The target is a tetratricopeptide repeat protein from Bacillus halotolerans.

Target sequence: MKKGLQDAFKIGKKYLIATFHMNLGIVYRSVGQYDLSIQNLMKALQVFQEEKHIFKSKTLFNLFHVLAQKGEMNKALLYFEQGSAIVLRNNDYEYQAKFKLLKGLYFPMKMFL

Starting antibody Fv, with heavy (H:) and light (L:) chains each numbered sequentially: VH: DVQLQESGPSLVKPSQTLSLTCSVTGDSIIYLSSSWIRKFPGNRLEYMGFVFPDGSKFYNPSLKSRISITRDTSKNQYYLDLNSVTTEDTATYYCANLLDGYWGQGTLVTVSA VL: DIVLTQSPATLSVTPGNSVSLSCRASQSVDDFLHWYQQKSHESPRLLIKYATTLESGIPSRFSGSGSGTDFTLSINSVETEDFGMYFCQQLYGLLRTFGGGTKLEIK

In silico complex, binder last:
Amino acid sequence: MKKGLQDAFKIGKKYLIATFHMNLGIVYRSVGQYDLSIQNLMKALQVFQEEKHIFKSKTLFNLFHVLAQKGEMNKALLYFEQGSAIVLRNNDYEYQAKFKLLKGLYFPMKMFL
Amino acid sequence: DVQLQESGPSLVKPSQTLSLTCSVTGDSIIYLSSSWIRKFPGNRLEYMGFVFPDGSKFYNPSLKSRISITRDTSKNQYYLDLNSVTTEDTATYYCANLLDGYWGQGTLVTVSA
Amino acid sequence: DIVLTQSPATLSVTPGNSVSLSCRASQSVDDFLHWYQQKSHESPRLLIKYATTLESGIPSRFSGSGSGTDFTLSINSVETEDFGMYFCQQLYGLLRTFGGGTKLEIK
């Protein structure tokens, strides 16, 4: 029982730290600190990707957003590709809409058609 | 298990349209990035283009006036059309999902008068 | 276009020895680089994804290293089943490109 509780606490702590990094990445993007945003979002993604956590698609969306704002369009679209597949599979209609709107904002239709 | 299989003609005359089908089993193409790649004689690989999970497309600029990639999600198939072929289009054509590393067996298409 | 230059073009090795294959990119691709094996008359087989991550089901004698512009695929103690072509591929850009390949053959 004590070992099981210690393992659960370590896992919960890992997720809390990763969520902090994700939220900090969002804040850094909002104040134009794009490199710091990416750095924190990548730390969060490493945890959420390895654990297949539900926040993986949210982290990918925010990476897509900050890279698009920074002008790294090719790199942004790699995270769009990964994130859009996840949100379609999981029926995440909120983030399906968010990915579509953001793509339309930064990537005019004629760029791909 | 996801499986991809190319089908179509093995011989096409110059100036015609090369048309290939990729049939996918084991998962829905709605959730997959759907790509076409070709291998020329001499083992050079060329990425031709793909369809994002959201249905939007990217084409290799060297092919953009001649290429069309489409899909039919109800049949779980996607397609390659390459217009105005020449003998330089002779290659083995692959369909693939590169995020998960799934490739078809490849189909040799010869363009010859 | 991001050009991937692989060297050597051909590498002859006695089974049991170790080898390293090089892939150099014309600009930084960060860690967005995959390694494939392709044997005669077979489809490409993903070995290493994102420069260093061993694909599930691939023997641990395969490993990848590098980032940016210089990448290495290492095979410790080559086995007879390892002979064939090896390609690197970048996915940093929408236009994904492949290296010219390294042929690994028996000495």
């Amino acid at each position: 029982m004590k070992k099981g509780l210690q393992d659960a606490f370590k896992i919960g702590k890992k997720y809390l730290i990763a969520t902090f990094h994700m939220n900090l990445g969002i804040v850094y993007r909002s104040v134009g600190q794009y490199d710091l945003s990416i750095q924190n979002l990548m730390k969060a993604l490493q945890v959420f990707q390895e654990e297949k956590h539900i926040f993986k698609s949210k982290t990918l969306f925010n990476l897509f957003h900050v890279l698009a704002q920074k002008g790294e369009m090719n790199k942004a679209l790699l995270y769009f590709e990964q994130g859009s597949a996840i949100v379609l599979r999981n029926n995440d209609y909120e983030y399906q809409a968010k990915f579509k709107l953001l793509k339309g904002l930064y990537f005019p239709m004629k760029m791909f058609l | 298990d996801v499986q991809l299989q190319e089908s179509g003609p093995s011989l096409v005359k110059p100036s015609q349209t090369l048309s290939l089908t990729c049939s996918v089993t084991g998962d829905s193409i709605i959730y997959l990035s759907s790509s076409w790649i070709r291998k020329f004689p001499g083992n050079r690989l060329e990425y031709m283009g793909f369809v994002f999970p959201d249905g939007s497309k990217f084409y290799n600029p060297s092919l953009k006036s001649r290429i069309s990639i489409t899909r039919d999600t109800s049949k779980n198939q996607y397609y390659l059309d390459l217009n105005s072929v020449t003998t330089e289009d002779t290659a083995t054509y692959y369909c693939a999902n590169l995020l998960d590393g799934y490739w078809g067996q490849g189909t040799l298409v010869t363009v010859s008068a | 276009d991001i050009v991937l230059t692989q060297s050597p073009a051909t590498l002859s090795v006695t089974p049991g020895n170790s080898v390293s294959l090089s892939c150099r990119a014309s600009q930084s691709v960060d860690d967005f680089l995959h390694w494939y094996q392709q044997k005669s008359h077979e489809s490409p087989r993903l070995l290493i994804k994102y420069a260093t991550t061993l694909e599930s089901g691939i023997p641990s004698r395969f490993s990848g290293s590098g980032s940016g512009t210089d990448f290495t695929l290492s095979i410790n103690s080559v086995e007879t089943e390892d002979f064939g072509m090896y390609f690197c591929q970048q996915l940093y850009g929408l236009l994904r490109t492949f290296g010219g390949g390294t042929k690994l053959e028996i000495k």

All structures and binding effects here are model predictions, and experiments might show otherwise.

## Step 1: H:P53Y/L:Y92D

H:Pro53 rests on the target's Ala85, and L:Tyr92 on its Lys75 (unprefixed residues are always the target's). Suppose H:P53Y/L:Y92D were introduced: what would happen to binding?

It would probably weaken, so the start remains the running best. H:Tyr53 spreads across Glu81, Ser84, Ala85 and Leu88, while L:Asp92 touches Lys75 without a salt bridge. The tyrosine may be too bulky against this helix, though either edit could be responsible.

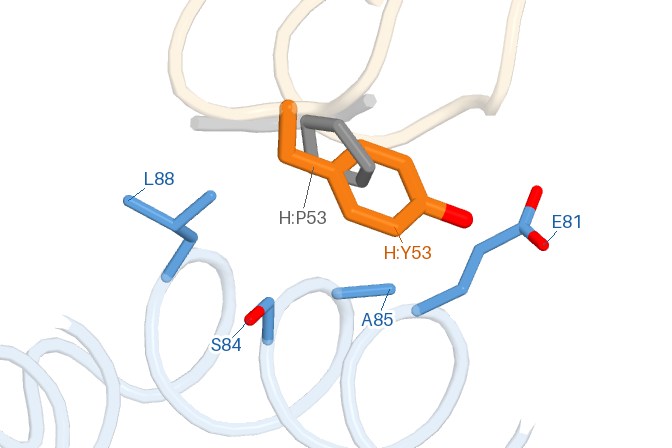
H:P53Y beside Glu81, Ser84, Ala85 and Leu88, with the old side chain gray, the new one orange and target residues blue. In every panel, a dashed line is a polar contact in that particular model; the discussion ignores those that don't recur across predictions.

## Step 2: L:D31K

L:Asp31 has no steady contact with the target. Is reversing its charge with L:D31K likely to harm binding?

No, it is likely neutral, and the edit is not kept. The lysine finds no lasting partner either, which probably explains the indifference.

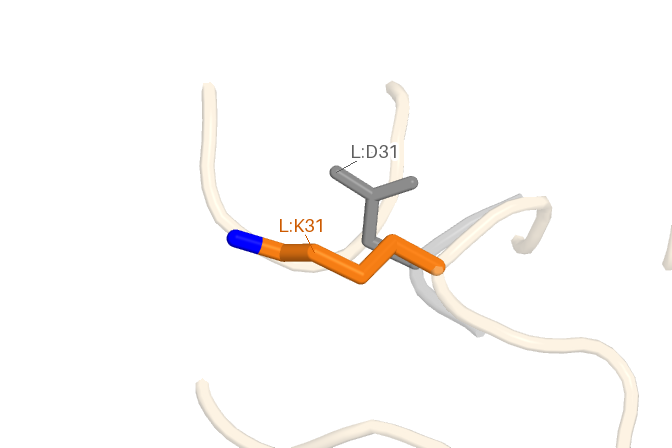
L:D31K, with no target residue close enough to draw.

## Step 3: H:S56W/H:L99N/L:R96Y

H:Ser56 hydrogen-bonds to Lys103, H:Leu99 lies against Glu81, and L:Arg96 forms a salt bridge with that same glutamate. Does H:S56W/H:L99N/L:R96Y lose or gain affinity relative to the running best?

It loses a great deal of predicted affinity and is discarded. The variant cannot be placed reliably on the target. Removing two polar partners and a hydrophobic contact together is plausibly too much.

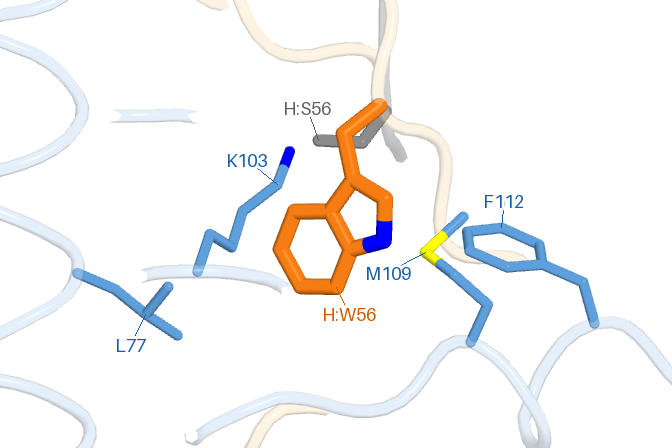
H:S56W near Leu77, Lys103, Met109 and Phe112.

## Step 4: H:Y31H/H:K57T/L:L94D

H:Tyr31 leans on Leu88 and Arg89, H:Lys57 grazes Phe112, and L:Leu94 sits against Leu77 and Phe112. Which way does binding move with H:Y31H/H:K57T/L:L94D?

Downward, by prediction, and the start stands. The binding geometry becomes uncertain. An aspartate among greasy side chains is a reasonable suspect, but the smaller ring at H:31 could also cost something.

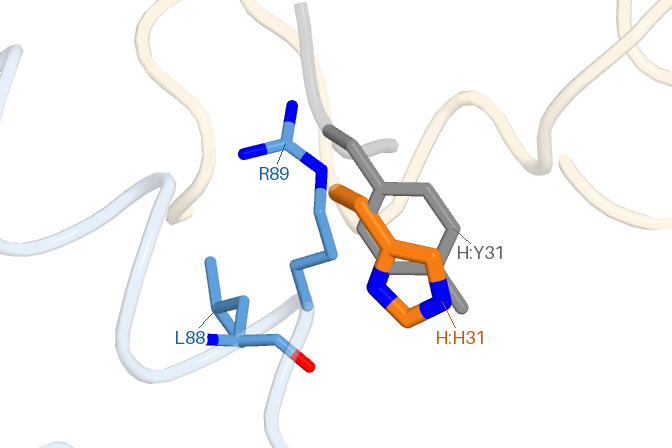
H:Y31H beside Leu88 and Arg89.

## Step 5: H:F50L/L:Y92D/L:G93E

H:Phe50 only brushes Glu81, L:Tyr92 rests on Lys75, and L:Gly93 hardly reaches Asn74. What would H:F50L/L:Y92D/L:G93E do to binding?

It would likely improve it, and this becomes the running best. H:Leu50 settles against Glu81, L:Glu93 meets Asn74, and this time L:Asp92 forms a salt bridge with Lys75. H:Pro53 also gains contact with Ser84, and H:Leu99 with Gln82. Charge pairing and a closer fit may both contribute.

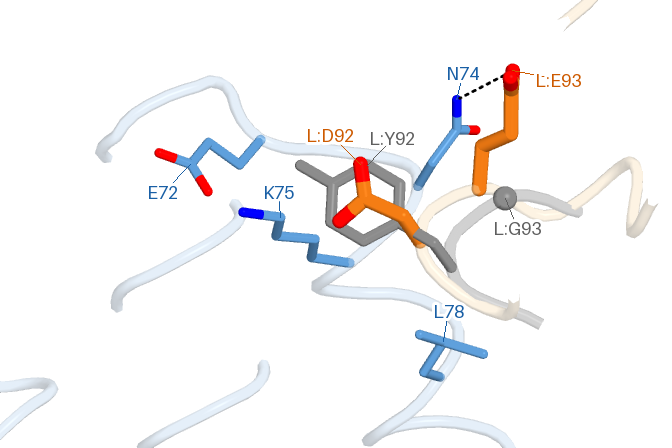
L:Y92D and L:G93E near Glu72, Asn74, Lys75 and Leu78.

## Step 6: H:K57R/L:F32W/L:R96V

H:Lys57 skims Met111, Phe112 and Leu113; L:Phe32 lies against Lys75, Leu78 and Tyr79; and L:Arg96 pairs with Glu81. Is H:K57R/L:F32W/L:R96V likely to be harmful?

Yes, binding is predicted to fall sharply, so the edits are dropped. No dependable arrangement of the complex emerges. Valine cannot replace the arginine's charge, a loss shared with step 3, though tryptophan might also crowd its neighbours.

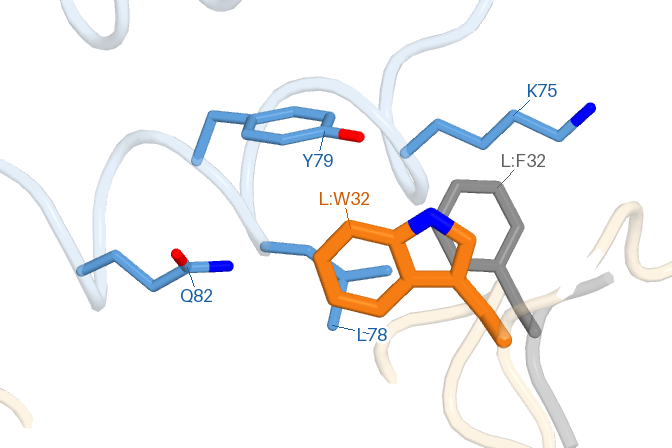
L:F32W laid onto the earlier design's pose, near Lys75, Leu78, Tyr79 and Gln82.

## Step 7: H:P53T

H:Pro53 now touches Ser84 and Ala85. Can you tell whether H:P53T loses or gains affinity?

It gains predicted affinity and is carried forward. H:Thr53 hydrogen-bonds to Ser84 and contacts Ala85 and Leu88, while L:Asp92 keeps its salt bridge but no longer nestles against Lys75. This lone edit earns the credit, probably because threonine offers a hydroxyl to the serine and a methyl to the nonpolar neighbours, with little bulk.

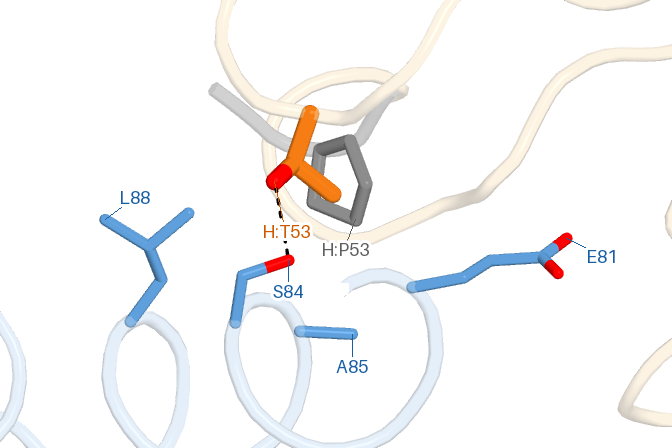
H:P53T beside Glu81, Ser84, Ala85 and Leu88.

## Step 8: H:S34A/L:L95P

Neither H:Ser34 nor L:Leu95 touches the target steadily. In which direction, if any, does H:S34A/L:L95P shift binding?

Upward: modelled binding improves, giving a new running best. Both new residues remain out of contact, but L:Glu93 now lies against Asn74 and Lys75, and L:Leu94 gains a backbone-to-backbone hydrogen bond with Asn74. Proline may brace this CDR-L3 loop in a useful shape, although the alanine's share is unknown.

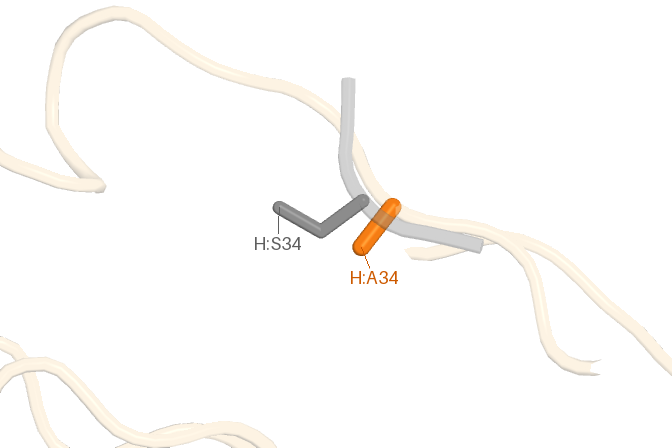
H:S34A, with no target residue near enough to show.

## Step 9: H:L99V/L:L94F

H:Leu99 contacts Glu81 and Gln82, while L:Leu94 fits against Asn74, Leu77 and Leu78 and hydrogen-bonds to Asn74 through its backbone. Suppose we introduce H:L99V/L:L94F: what happens?

Binding would probably weaken greatly, so neither edit stays. H:Val99 keeps the leucine's partners, but L:Phe94 loses Leu78 and the hydrogen bonds, and L:Glu93 comes away from Asn74 and Lys75. The rigid ring may displace the loop, and a new salt bridge from L:Asp30 to Lys75 does not compensate.

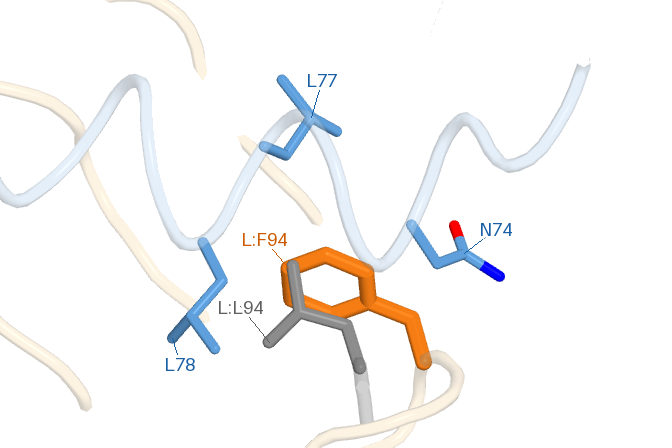
L:L94F beside Asn74, Leu77 and Leu78.

## Step 10: H:Y31R/H:L99F/L:L94F

H:Tyr31 rests on Leu88 and Arg89, H:Leu99 on Glu81 and Gln82, and L:Leu94 on Asn74, Leu77 and Leu78. Is H:Y31R/H:L99F/L:L94F likely to hurt binding?

Yes, it is likely harmful, and the running best holds. H:Arg31 keeps the tyrosine's neighbours, H:Phe99 additionally reaches Leu78, and Arg89 trades its salt bridge with H:Asp27 for one with H:Asp100. L:Phe94 again gives up Leu78 and the hydrogen bonds to Asn74, a plausible common cause of both declines.

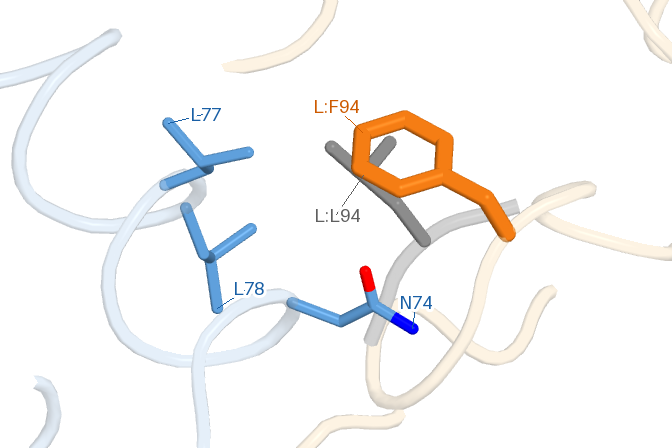
L:L94F in this variant, with Asn74, Leu77 and Leu78.

## Step 11: H:L50Y/H:L99N/L:R96Y

H:Leu50, H:Leu99 and L:Arg96 all converge on Glu81, with H:Leu99 also touching Gln82. Does H:L50Y/H:L99N/L:R96Y lose or gain affinity?

It is predicted to lose heavily and is set aside. Its position on the target is unresolved. Glu81 is presumably left without both its counter-charge and its close-fitting leucines.

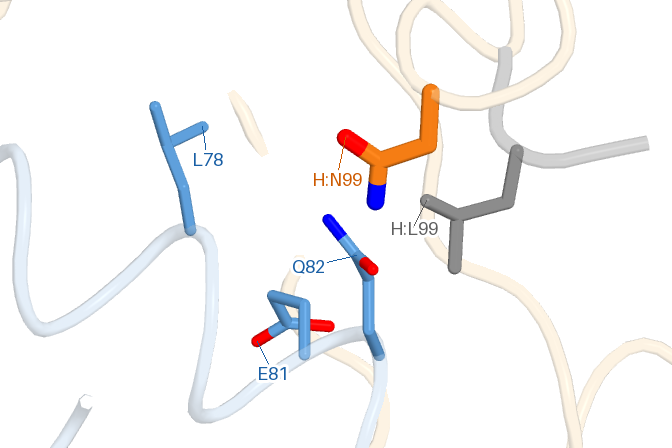
H:L99N near Leu78, Glu81 and Gln82.

## Step 12: H:L99R/L:R96N

H:Leu99 lies against Glu81 and Gln82, and L:Arg96 pairs with Glu81. Which way does binding go when H:L99R/L:R96N moves the arginine to the other chain?

Steeply downward in the prediction, so the pair is rejected. H:Arg99 touches only Gln82, and L:Asn96 just grazes Leu78. Neither engages Glu81, suggesting that the charge must arrive from a particular position.

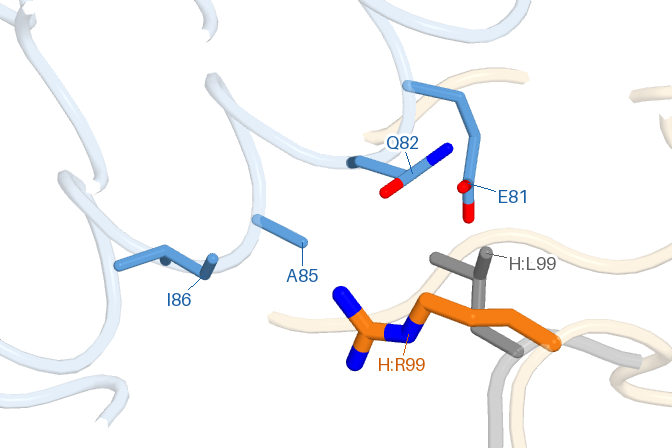
H:L99R near Glu81, Gln82, Ala85 and Ile86.

## Step 13: L:D31K

L:Asp31 still has no steady partner on the target. What would L:D31K do in the present running best?

Probably very little, and the aspartate stays. Lysine again makes no lasting contact, so this position seems to lie outside the interface.

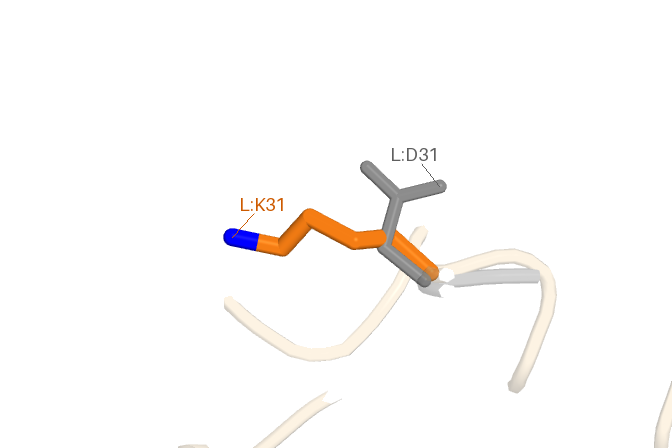
L:D31K, again with no target residue within drawing range.

## Step 14: L:R96Y

L:Arg96 holds its salt bridge to Glu81. Is L:R96Y, on its own, likely to be harmful?

Yes, severely so in the prediction, and the arginine is retained. The variant finds no trustworthy placement. Neutral tyrosine cannot balance the carboxylate, and losing that pairing could by itself explain steps 3, 6, 11 and 12, leaving their other edits unjudged.

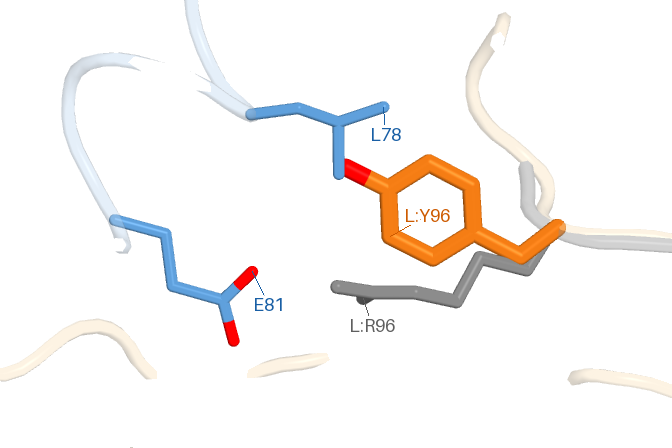
L:R96Y laid onto the earlier design's pose, beside Leu78 and Glu81.

## Step 15: H:T53L/L:D92H

H:Thr53 hydrogen-bonds to Ser84 and touches Ala85 and Leu88, while L:Asp92 pairs with Lys75. Does H:T53L/L:D92H lose or gain affinity?

It loses predicted affinity and is not adopted. H:Leu53 touches Ser84 and Ala85 without the hydrogen bond or Leu88, and L:His92 meets Lys75 without a salt bridge. Either lost polar interaction could outweigh the contact that L:Phe32 gains with Tyr79.

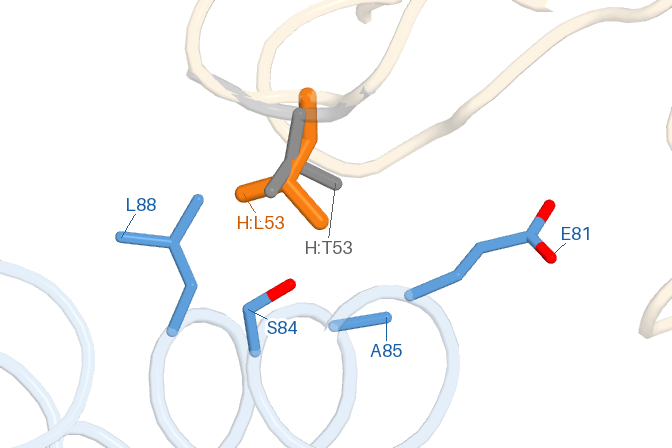
H:T53L beside Glu81, Ser84, Ala85 and Leu88.

## What does this target want?

The overall best comes from step 8 and carries H:S34A/H:F50L/H:P53T/L:Y92D/L:G93E/L:L95P. It is predicted to bind far better than the start, with a confidently modelled interface.

Its sequence: VH: DVQLQESGPSLVKPSQTLSLTCSVTGDSIIYLSASWIRKFPGNRLEYMGLVFTDGSKFYNPSLKSRISITRDTSKNQYYLDLNSVTTEDTATYYCANLLDGYWGQGTLVTVSA VL: DIVLTQSPATLSVTPGNSVSLSCRASQSVDDFLHWYQQKSHESPRLLIKYATTLESGIPSRFSGSGSGTDFTLSINSVETEDFGMYFCQQLDELPRTFGGGTKLEIK

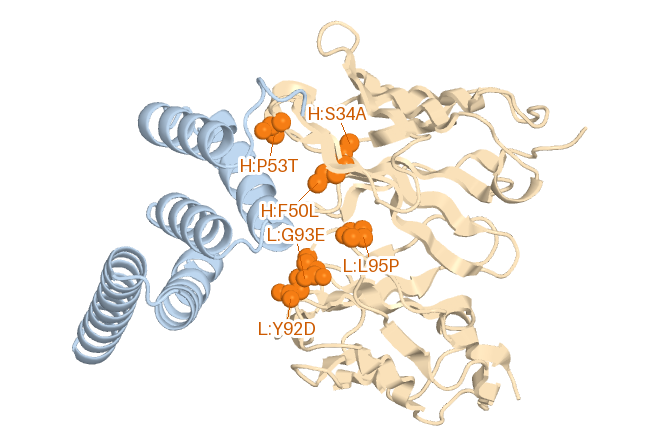
The final complex, with the target pale blue, the binder pale orange and side chains that differ from the start as orange spheres.

Above all, the predictions favor arginine at L:96 paired with Glu81, surrounded by leucines at H:50 and H:99, the ring of H:Phe52 and a hydrogen bond from H:Ser33. They also favor a small hydroxyl-bearing residue at H:53 for Ser84, and leucine at L:94 against Leu77 and Leu78, with its backbone bonded to Asn74. L:Asp92 facing Lys75, L:Glu93, L:Pro95, H:Ala34 and H:Leu50 are supported only in combination.

Acidic H:Asp27 and H:Asp54, never edited, meet Arg89 and Lys103, while H:Ser56 hydrogen-bonds to Lys103 and H:Tyr31 covers Leu88.

The predictions argue most firmly against replacing L:Arg96. More tentatively, they disfavor bulky residues at H:53 and an aromatic or acidic one at L:94, while reversing the charge at L:31 offers nothing.